Designing a nanobody against an Acidilobus protease

The target is a putative metal-dependent protease of the PAD1/JAB1 superfamily from Acidilobus, and the sequence used may be one domain of it. The site is formed mostly by helices and loops and includes the N-terminus of the chain.

Target sequence: MKACEPLRLSRSLLEALSREASASGHEVVGFLLGVGCRALVVFPMENVASSSVEFLANPLDVVAAHNLAEALGLELIALYHSHPFGPAAPSSKDVEGMKWWPMTWLIVSAQGARAWRLAEGKAVEVPIELVA

Starting binder, a 118-residue nanobody (VHH): QVQLQESGGGLVQPGGSLRLSCIASGRTSSIINVGWFRQVPGKERTFVSGINWNEGSTYYVNSVKGRFTISRDRAKNTVYLQMNSLKPEDTAVYYCAALTSDRWRLYWGQGTQVTVSS

Modelled complex:
Amino acid sequence: MKACEPLRLSRSLLEALSREASASGHEVVGFLLGVGCRALVVFPMENVASSSVEFLANPLDVVAAHNLAEALGLELIALYHSHPFGPAAPSSKDVEGMKWWPMTWLIVSAQGARAWRLAEGKAVEVPIELVA
Amino acid sequence: QVQLQESGGGLVQPGGSLRLSCIASGRTSSIINVGWFRQVPGKERTFVSGINWNEGSTYYVNSVKGRFTISRDRAKNTVYLQMNSLKPEDTAVYYCAALTSDRWRLYWGQGTQVTVSS
């Protein structure tokens, strides 16, 4: 399955992600579940790792995300995480992690959210479409 | 669907070596990445090392760098973990996992026990 481009989500879902990011004193992480490239459900995960590659180390959350997606007739379509003190752009650690989770990444900052995918070893911005 | 089978675990003395194998079968063309995880009883499964299936790039957690080497043989659909200079803290059940392009599903092996006893 290709990384979603564009990533489609409602304004209310984006606001919910922003609220989660603001309520936390640290980076938050999780999956977006949906149909096609439309995100419908946020699946938050515990951020127990210092890099995005290392959160393969929480396999119970990944299994739970898949189980919930299957129960709802949805798929994992994107990964999200927050930069509480940085831009909505991937760090070098994020780019390394994208090699291991080559789906669309939604990065949420205080200034907004931007979506990214990996192309030829580099992060490339993906359009976000606001839908109803 | 991907099935994974680990082998190569066992009992070794500190400083010893083991080589783990993980053989993939089924829809192996869907594999994106393969990794090794380990679990000590009563604790969560933790990442050890991974390899990108097509590109061949590797990743290691700091506690195993320089001691463990991950490699793959795509013709045999097999990933290896060469574990050298083993320490008692490396004692765990080791699991192979494959991330696939089929809806980003993660498949697991059954695990193989590694015991490093002083």

Residues are numbered sequentially along each chain, not by an antibody scheme. All structures and binding effects here are computed predictions, not measurements. Each round makes one swap in the current lead, the best design so far, and is compared with it. A swap is carried forward only where stated.

1. Q: The binder's Ile32, in CDR1, rests against the target's Pro102. Is I32F predicted to let the binder engage the target more strongly? A: No, about as strongly, so the starting design remains the current lead. Phe32 lies against the same proline, while the binder's Trp104 loses contact with target Leu76. An aromatic ring seems to serve about as well as a branched hydrocarbon against this nonpolar spot.

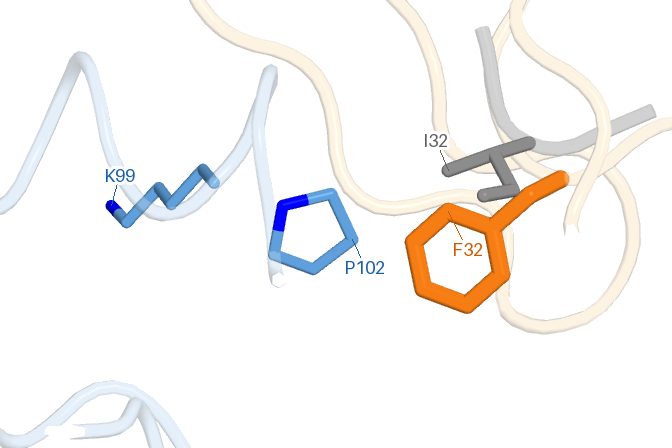
The I32F swap beside target Lys99 and Pro102, with the old side chain in gray, the new one in orange and target residues in blue. Here and below, any dashes link polar atoms that lie close in one sampled model; the text counts only contacts that most of the models share.

2. Q: What does I32T, at the same contact with target Pro102, do to the modelled strength of the complex? A: It weakens it greatly. No reliable bound arrangement emerges, so new contacts cannot be described. Threonine is smaller and more polar than isoleucine or phenylalanine, and probably offers the proline too little hydrophobic surface.

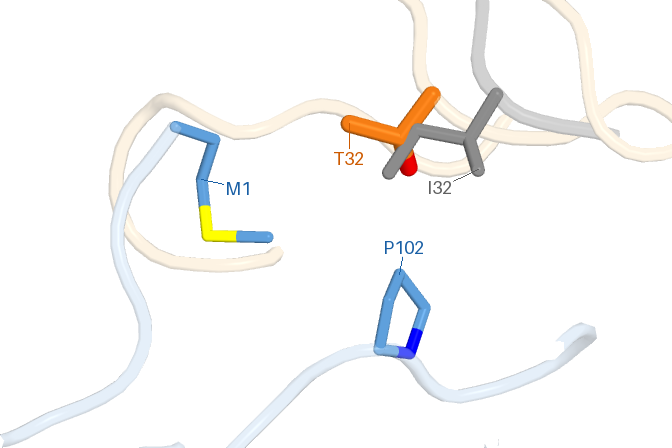
The I32T swap with target Met1 and Pro102.

3. Q: The binder's Val34, in CDR1, has no consistent contact with the target. If V34M were adopted, would it be worth keeping? A: Yes, predicted binding improves greatly, and this design becomes the current lead. Met34 only grazes target Trp100. Elsewhere, binder Tyr59 gains a hydrogen bond to the backbone of target Lys99, binder Leu106 meets target Trp101, and binder Arg105 eases off target His66. So light a touch hardly explains the gain, but the longer side chain may help seat the surrounding loops.

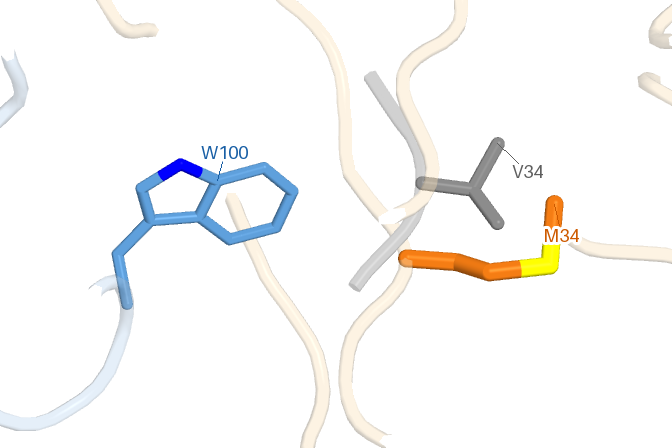
The V34M swap with target Trp100.

4. Q: The binder's Asp102, in CDR3, makes no lasting contact with the target. Will D102E let the binder engage more strongly? A: No, it is predicted to engage far less strongly. Glu102 finds no steady partner either. Binder Tyr59 loses its hydrogen bond to target Lys99 and its contact with target Trp100, and binder Ser101 loses its backbone hydrogen bond with target Met1. New contacts of binder Arg105 with target His66 and binder Trp108 with target Ala57 do not compensate. Since the charge is unchanged, the extra length may be disturbing the loop's shape.

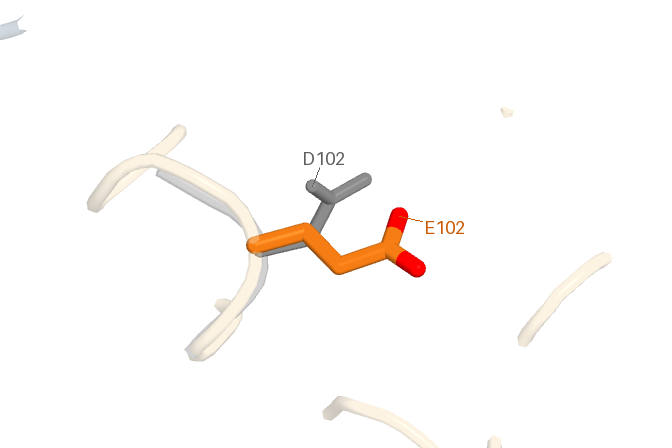
The D102E swap, with no target residue near enough to be drawn.

5. Q: The binder's Ser101, in CDR3, forms a backbone-to-backbone hydrogen bond with target Met1. What does S101I do to the strength of the complex? A: It weakens it sharply in the prediction. Ile101 leans on that methionine without the hydrogen bond, and binder Arg105 settles against target His66. A bulky, branched side chain probably keeps the backbones from lining up.

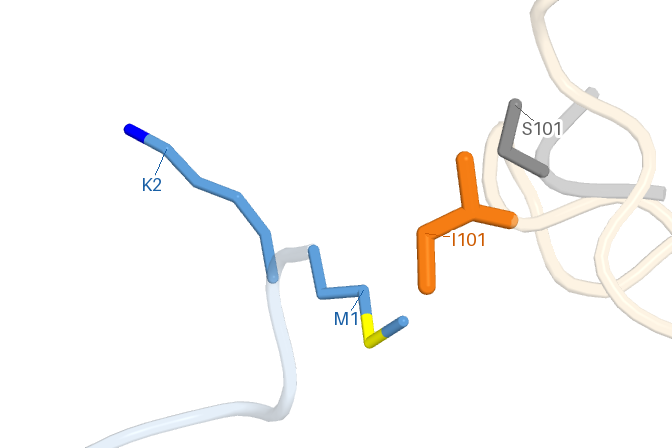
The S101I swap with target Met1 and Lys2.

6. Q: The binder's Leu99, in CDR3, nestles against target Trp100 and Trp101. Would L99F be worth keeping for binding purposes? A: No, predicted binding declines steeply. The variant cannot be placed on the target with confidence. Phenylalanine is also hydrophobic, so the likely trouble is fitting a larger, rigid ring beside the tryptophans.

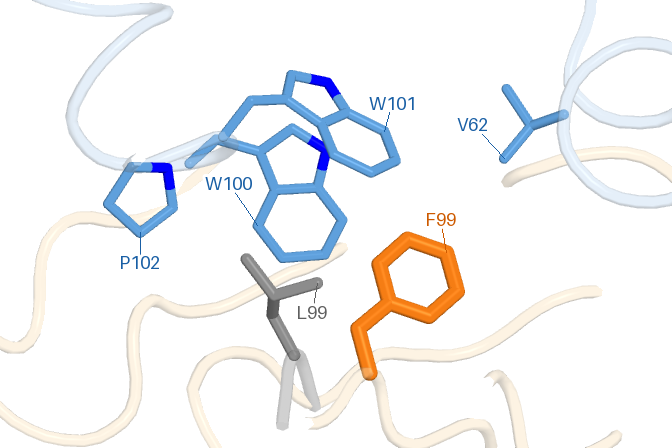
The L99F swap with target Val62, Trp100, Trp101 and Pro102.

7. Q: The binder's Ala97, at the start of CDR3, sits against target Trp100. Will A97Y let the binder engage the target more strongly? A: No, the expected binding is much weaker, and the binder's position becomes uncertain. A space that suits a methyl group probably cannot hold both a tyrosine ring and the target's tryptophan.

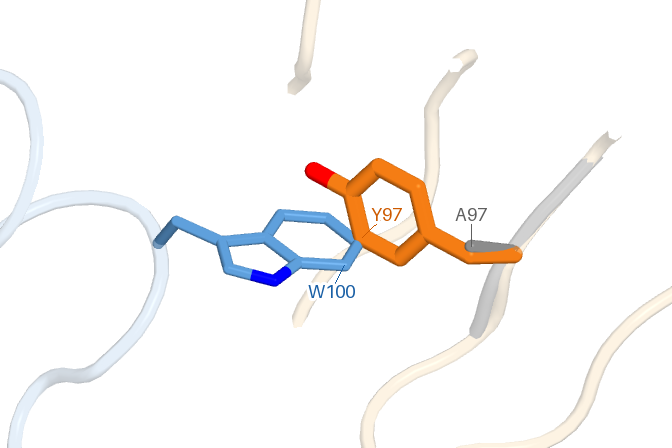
The A97Y swap, overlaid on the earlier design's pose, with target Trp100.

8. Q: The binder's Tyr59, in CDR2, lies against target Lys99 and Trp100 and hydrogen-bonds to the lysine's backbone. What does Y59S do to the computed strength of the complex? A: Nothing notable, so the current lead keeps its tyrosine. Ser59 merely brushes target Glu96 and Lys99, and binder Leu106 no longer rests on target Trp101. The lost contacts appear dispensable, which suggests that their arrival in round 3 is not the main benefit of V34M.

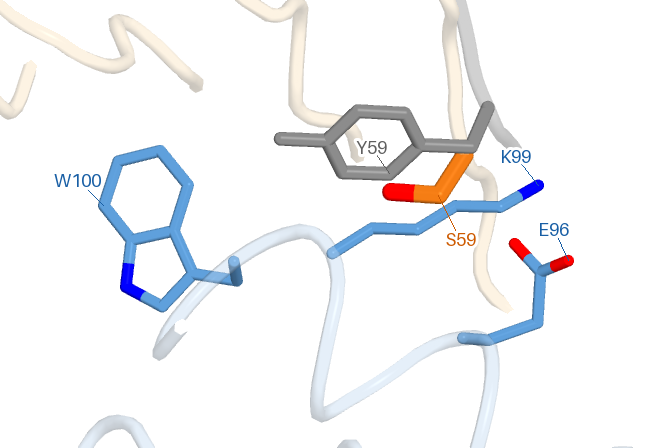
The Y59S swap with target Glu96, Lys99 and Trp100.

9. Q: The binder's Met34 lightly touches target Trp100. If M34T were adopted, would it be worth keeping? A: No, modelled binding falls a long way. Thr34 still skims that tryptophan. Binder Tyr59 loses its hydrogen bond to target Lys99, binder Trp104 leaves target Lys2, and binder Arg105 meets target His66. Threonine is short and branched like the original valine, so methionine's advantage may lie in its length and flexibility, perhaps through packing within the binder.

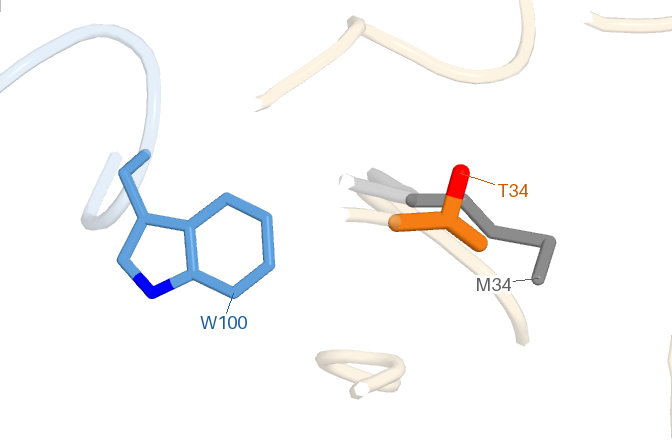
The M34T swap with target Trp100.

10. Q: The binder's Leu106, in CDR3, presses against target Trp100 and Trp101. Will L106S let the binder engage more strongly? A: No, it is predicted to engage less strongly. Ser106 makes only glancing contact with target Val62, His66 and Trp101, although binder Thr46 now meets target Glu54 and binder Arg105 meets target His66. Serine is probably too short to fill the space beside the tryptophans.

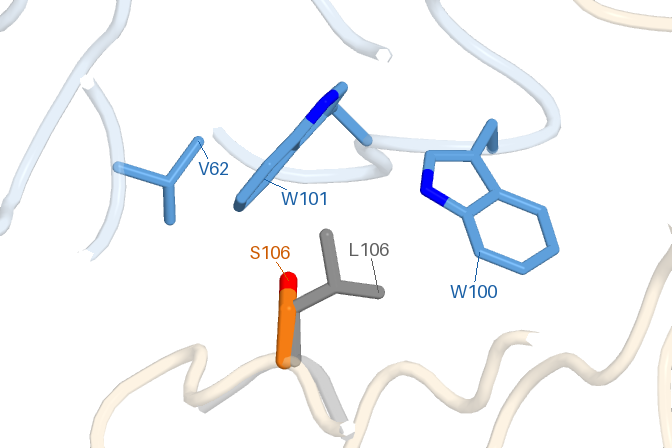
The L106S swap with target Val62, Trp100 and Trp101.

11. Q: What does L106A, replacing the same leucine against target Trp100 and Trp101, do to the strength of the complex? A: It is expected to weaken it severely. Ala106 scarcely reaches target Val62, His66 and Trp101. Binder Arg105 again meets target His66, while binder Ser101 loses its hydrogen bond with target Met1 and binder Trp104 leaves target Lys2. Lack of reach is again the likely cause, with effects that seem to spread along CDR3.

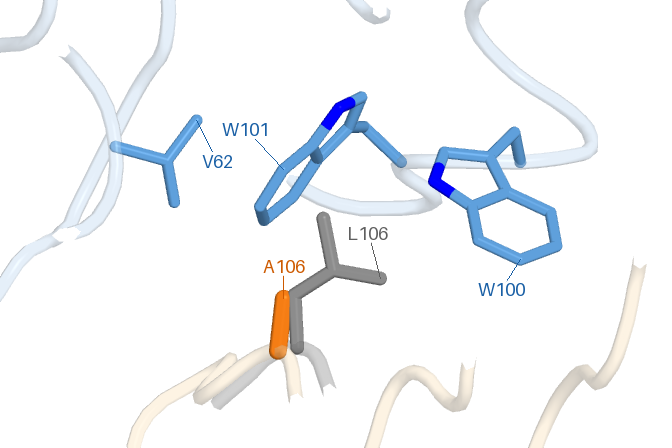
The L106A swap with target Val62, Trp100 and Trp101.

12. Q: The binder's Arg105, in CDR3, just grazes target His66. Would R105H be worth keeping for binding purposes? A: No, computed binding declines greatly. His105 both lies against that histidine and hydrogen-bonds to it, while binder Trp104 loses target Lys2. These contacts do not explain so large a drop, and they show that an added hydrogen bond need not improve a design.

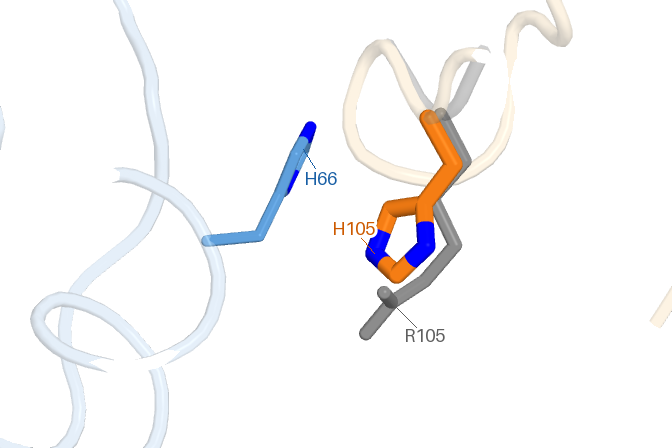
The R105H swap with target His66.

13. Q: The binder's Trp104, in CDR3, sits among target Met1, Lys2, Pro102 and Met103, and its backbone hydrogen-bonds to target His66. Will W104F let the binder engage more strongly? A: No, far less strongly in the prediction, with no dependable placement on the target. The smaller phenyl ring probably cannot span the broad patch that the indole covers.

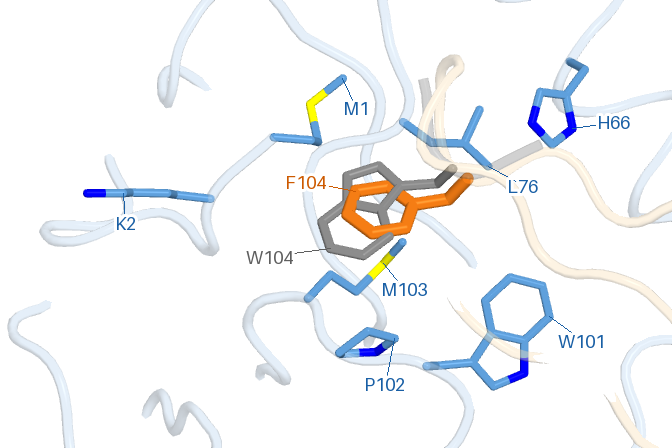
The W104F swap with target Met1, Lys2, His66, Leu76, Trp101, Pro102 and Met103.

14. Q: The binder's Asn33, in CDR1, hydrogen-bonds to the backbone of target Lys99 and Trp100 and rests against that tryptophan. What does N33W do to the modelled strength of the complex? A: It weakens it greatly, leaving the bound arrangement unresolved. An indole is unlikely to reproduce the compact amide's hydrogen bonds, and it may also crowd the target's backbone.

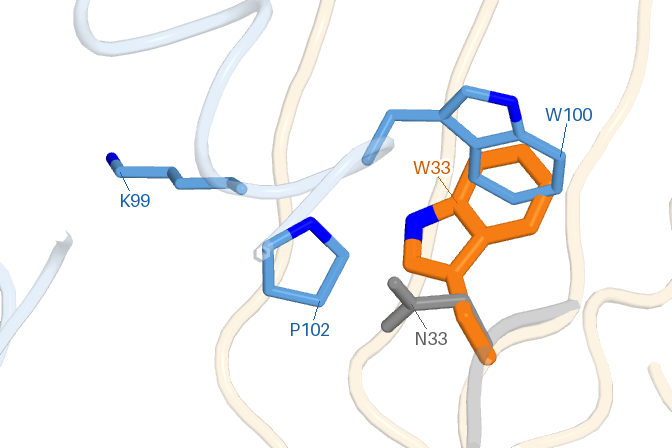
The N33W swap, overlaid on the earlier design's pose, with target Lys99, Trp100 and Pro102.

15. Q: N33M replaces the same asparagine, which holds the backbone of target Lys99 and Trp100. If adopted, would it be worth keeping? A: No, predicted binding drops sharply, again without a trustworthy placement. Methionine is slimmer and more flexible than tryptophan, so the missing amide is a likelier shared cause than bulk alone.

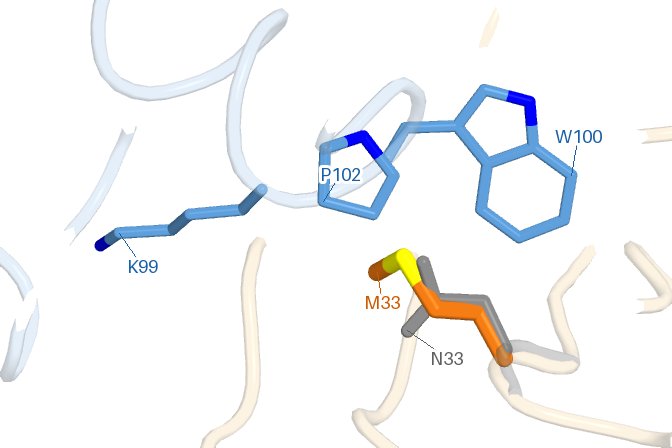
The N33M swap, overlaid on the earlier design's pose, with target Lys99, Trp100 and Pro102.

16. Q: The binder's Arg103, in CDR3, lies along target Met1 and Glu75. Will R103T let the binder engage the target more strongly? A: No, it is expected to engage much less strongly, and where it would sit is unclear. Threonine probably lacks the reach for these contacts, and losing a positive charge near the glutamate may add to the cost.

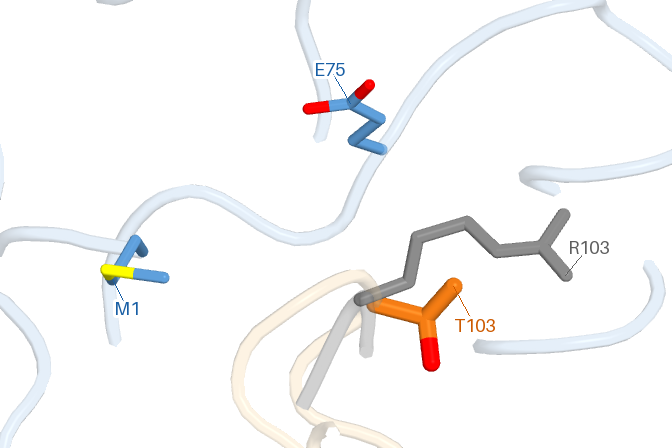
The R103T swap with target Met1 and Glu75.

17. Q: The binder's Leu106 rests against target Trp100 and Trp101. What does L106Q do to the strength of the complex? A: It is predicted to strengthen it, and this design becomes the current lead. Gln106 stays against target Trp101 and forms a hydrogen bond to target Trp100. Unlike serine or alanine, glutamine appears long enough to preserve the packing while bringing a polar group to a suitable partner.

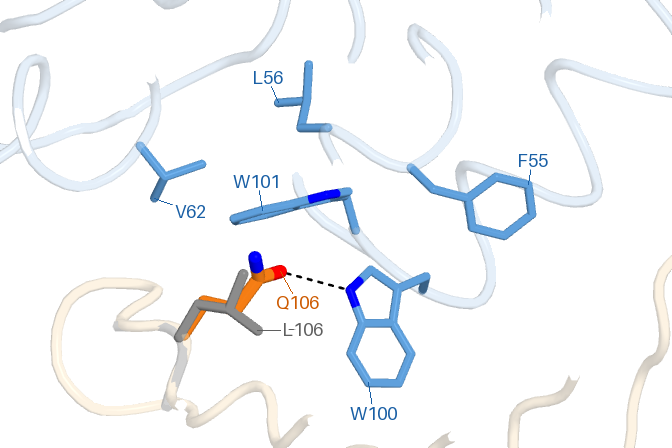
The L106Q swap with target Phe55, Leu56, Val62, Trp100 and Trp101.

The best design overall is V34M+L106Q. Its predicted binding is far better than that of the starting design, and its interface is modelled with confidence.

Final sequence: QVQLQESGGGLVQPGGSLRLSCIASGRTSSIINMGWFRQVPGKERTFVSGINWNEGSTYYVNSVKGRFTISRDRAKNTVYLQMNSLKPEDTAVYYCAALTSDRWRQYWGQGTQVTVSS

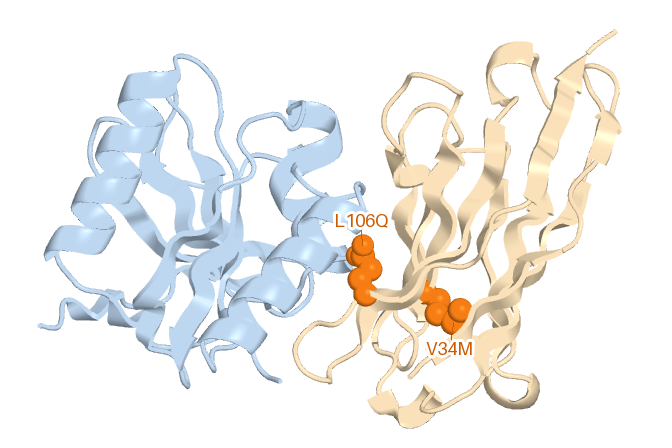
The whole final complex, with the target in pale blue, the binder in pale orange and the side chains of V34M+L106Q as orange spheres.

The predictions favor a binder that surrounds the target's stretch from Lys99 to Met103, especially Trp100 and Trp101, while also holding its N-terminus. In CDR1, that means a sizeable hydrophobic residue at position 32, where isoleucine and phenylalanine do about equally well, asparagine at 33 to hydrogen-bond with the target's backbone, and methionine at 34 in preference to a short, branched residue.

In CDR3, they favor small Ala97 and aliphatic Leu99 beside the target's tryptophans, Ser101 for backbone pairing with target Met1, long Arg103 near target Glu75, and the broad ring of Trp104. Binder position 106 does best with glutamine, which combines reach with hydrogen bonding. The binder's Asp102 and Arg105 are also worth retaining, and the latter forms a salt bridge with target Glu70 in the final model. The binder's framework residues Phe37, Arg45, Phe47 and Trp108 together cover target Phe55, Ala57 and Pro59, though no swap tests them, while binder Tyr59 can give way to serine with little predicted effect.

The changes to avoid, by these predictions, are extra bulk at binder positions 97, 99 and 101, smaller side chains at 32, 34, 103, 104 and 106, and loss of the amide at 33. Even a conservative swap with no direct target contact, such as D102E, can carry a large predicted cost.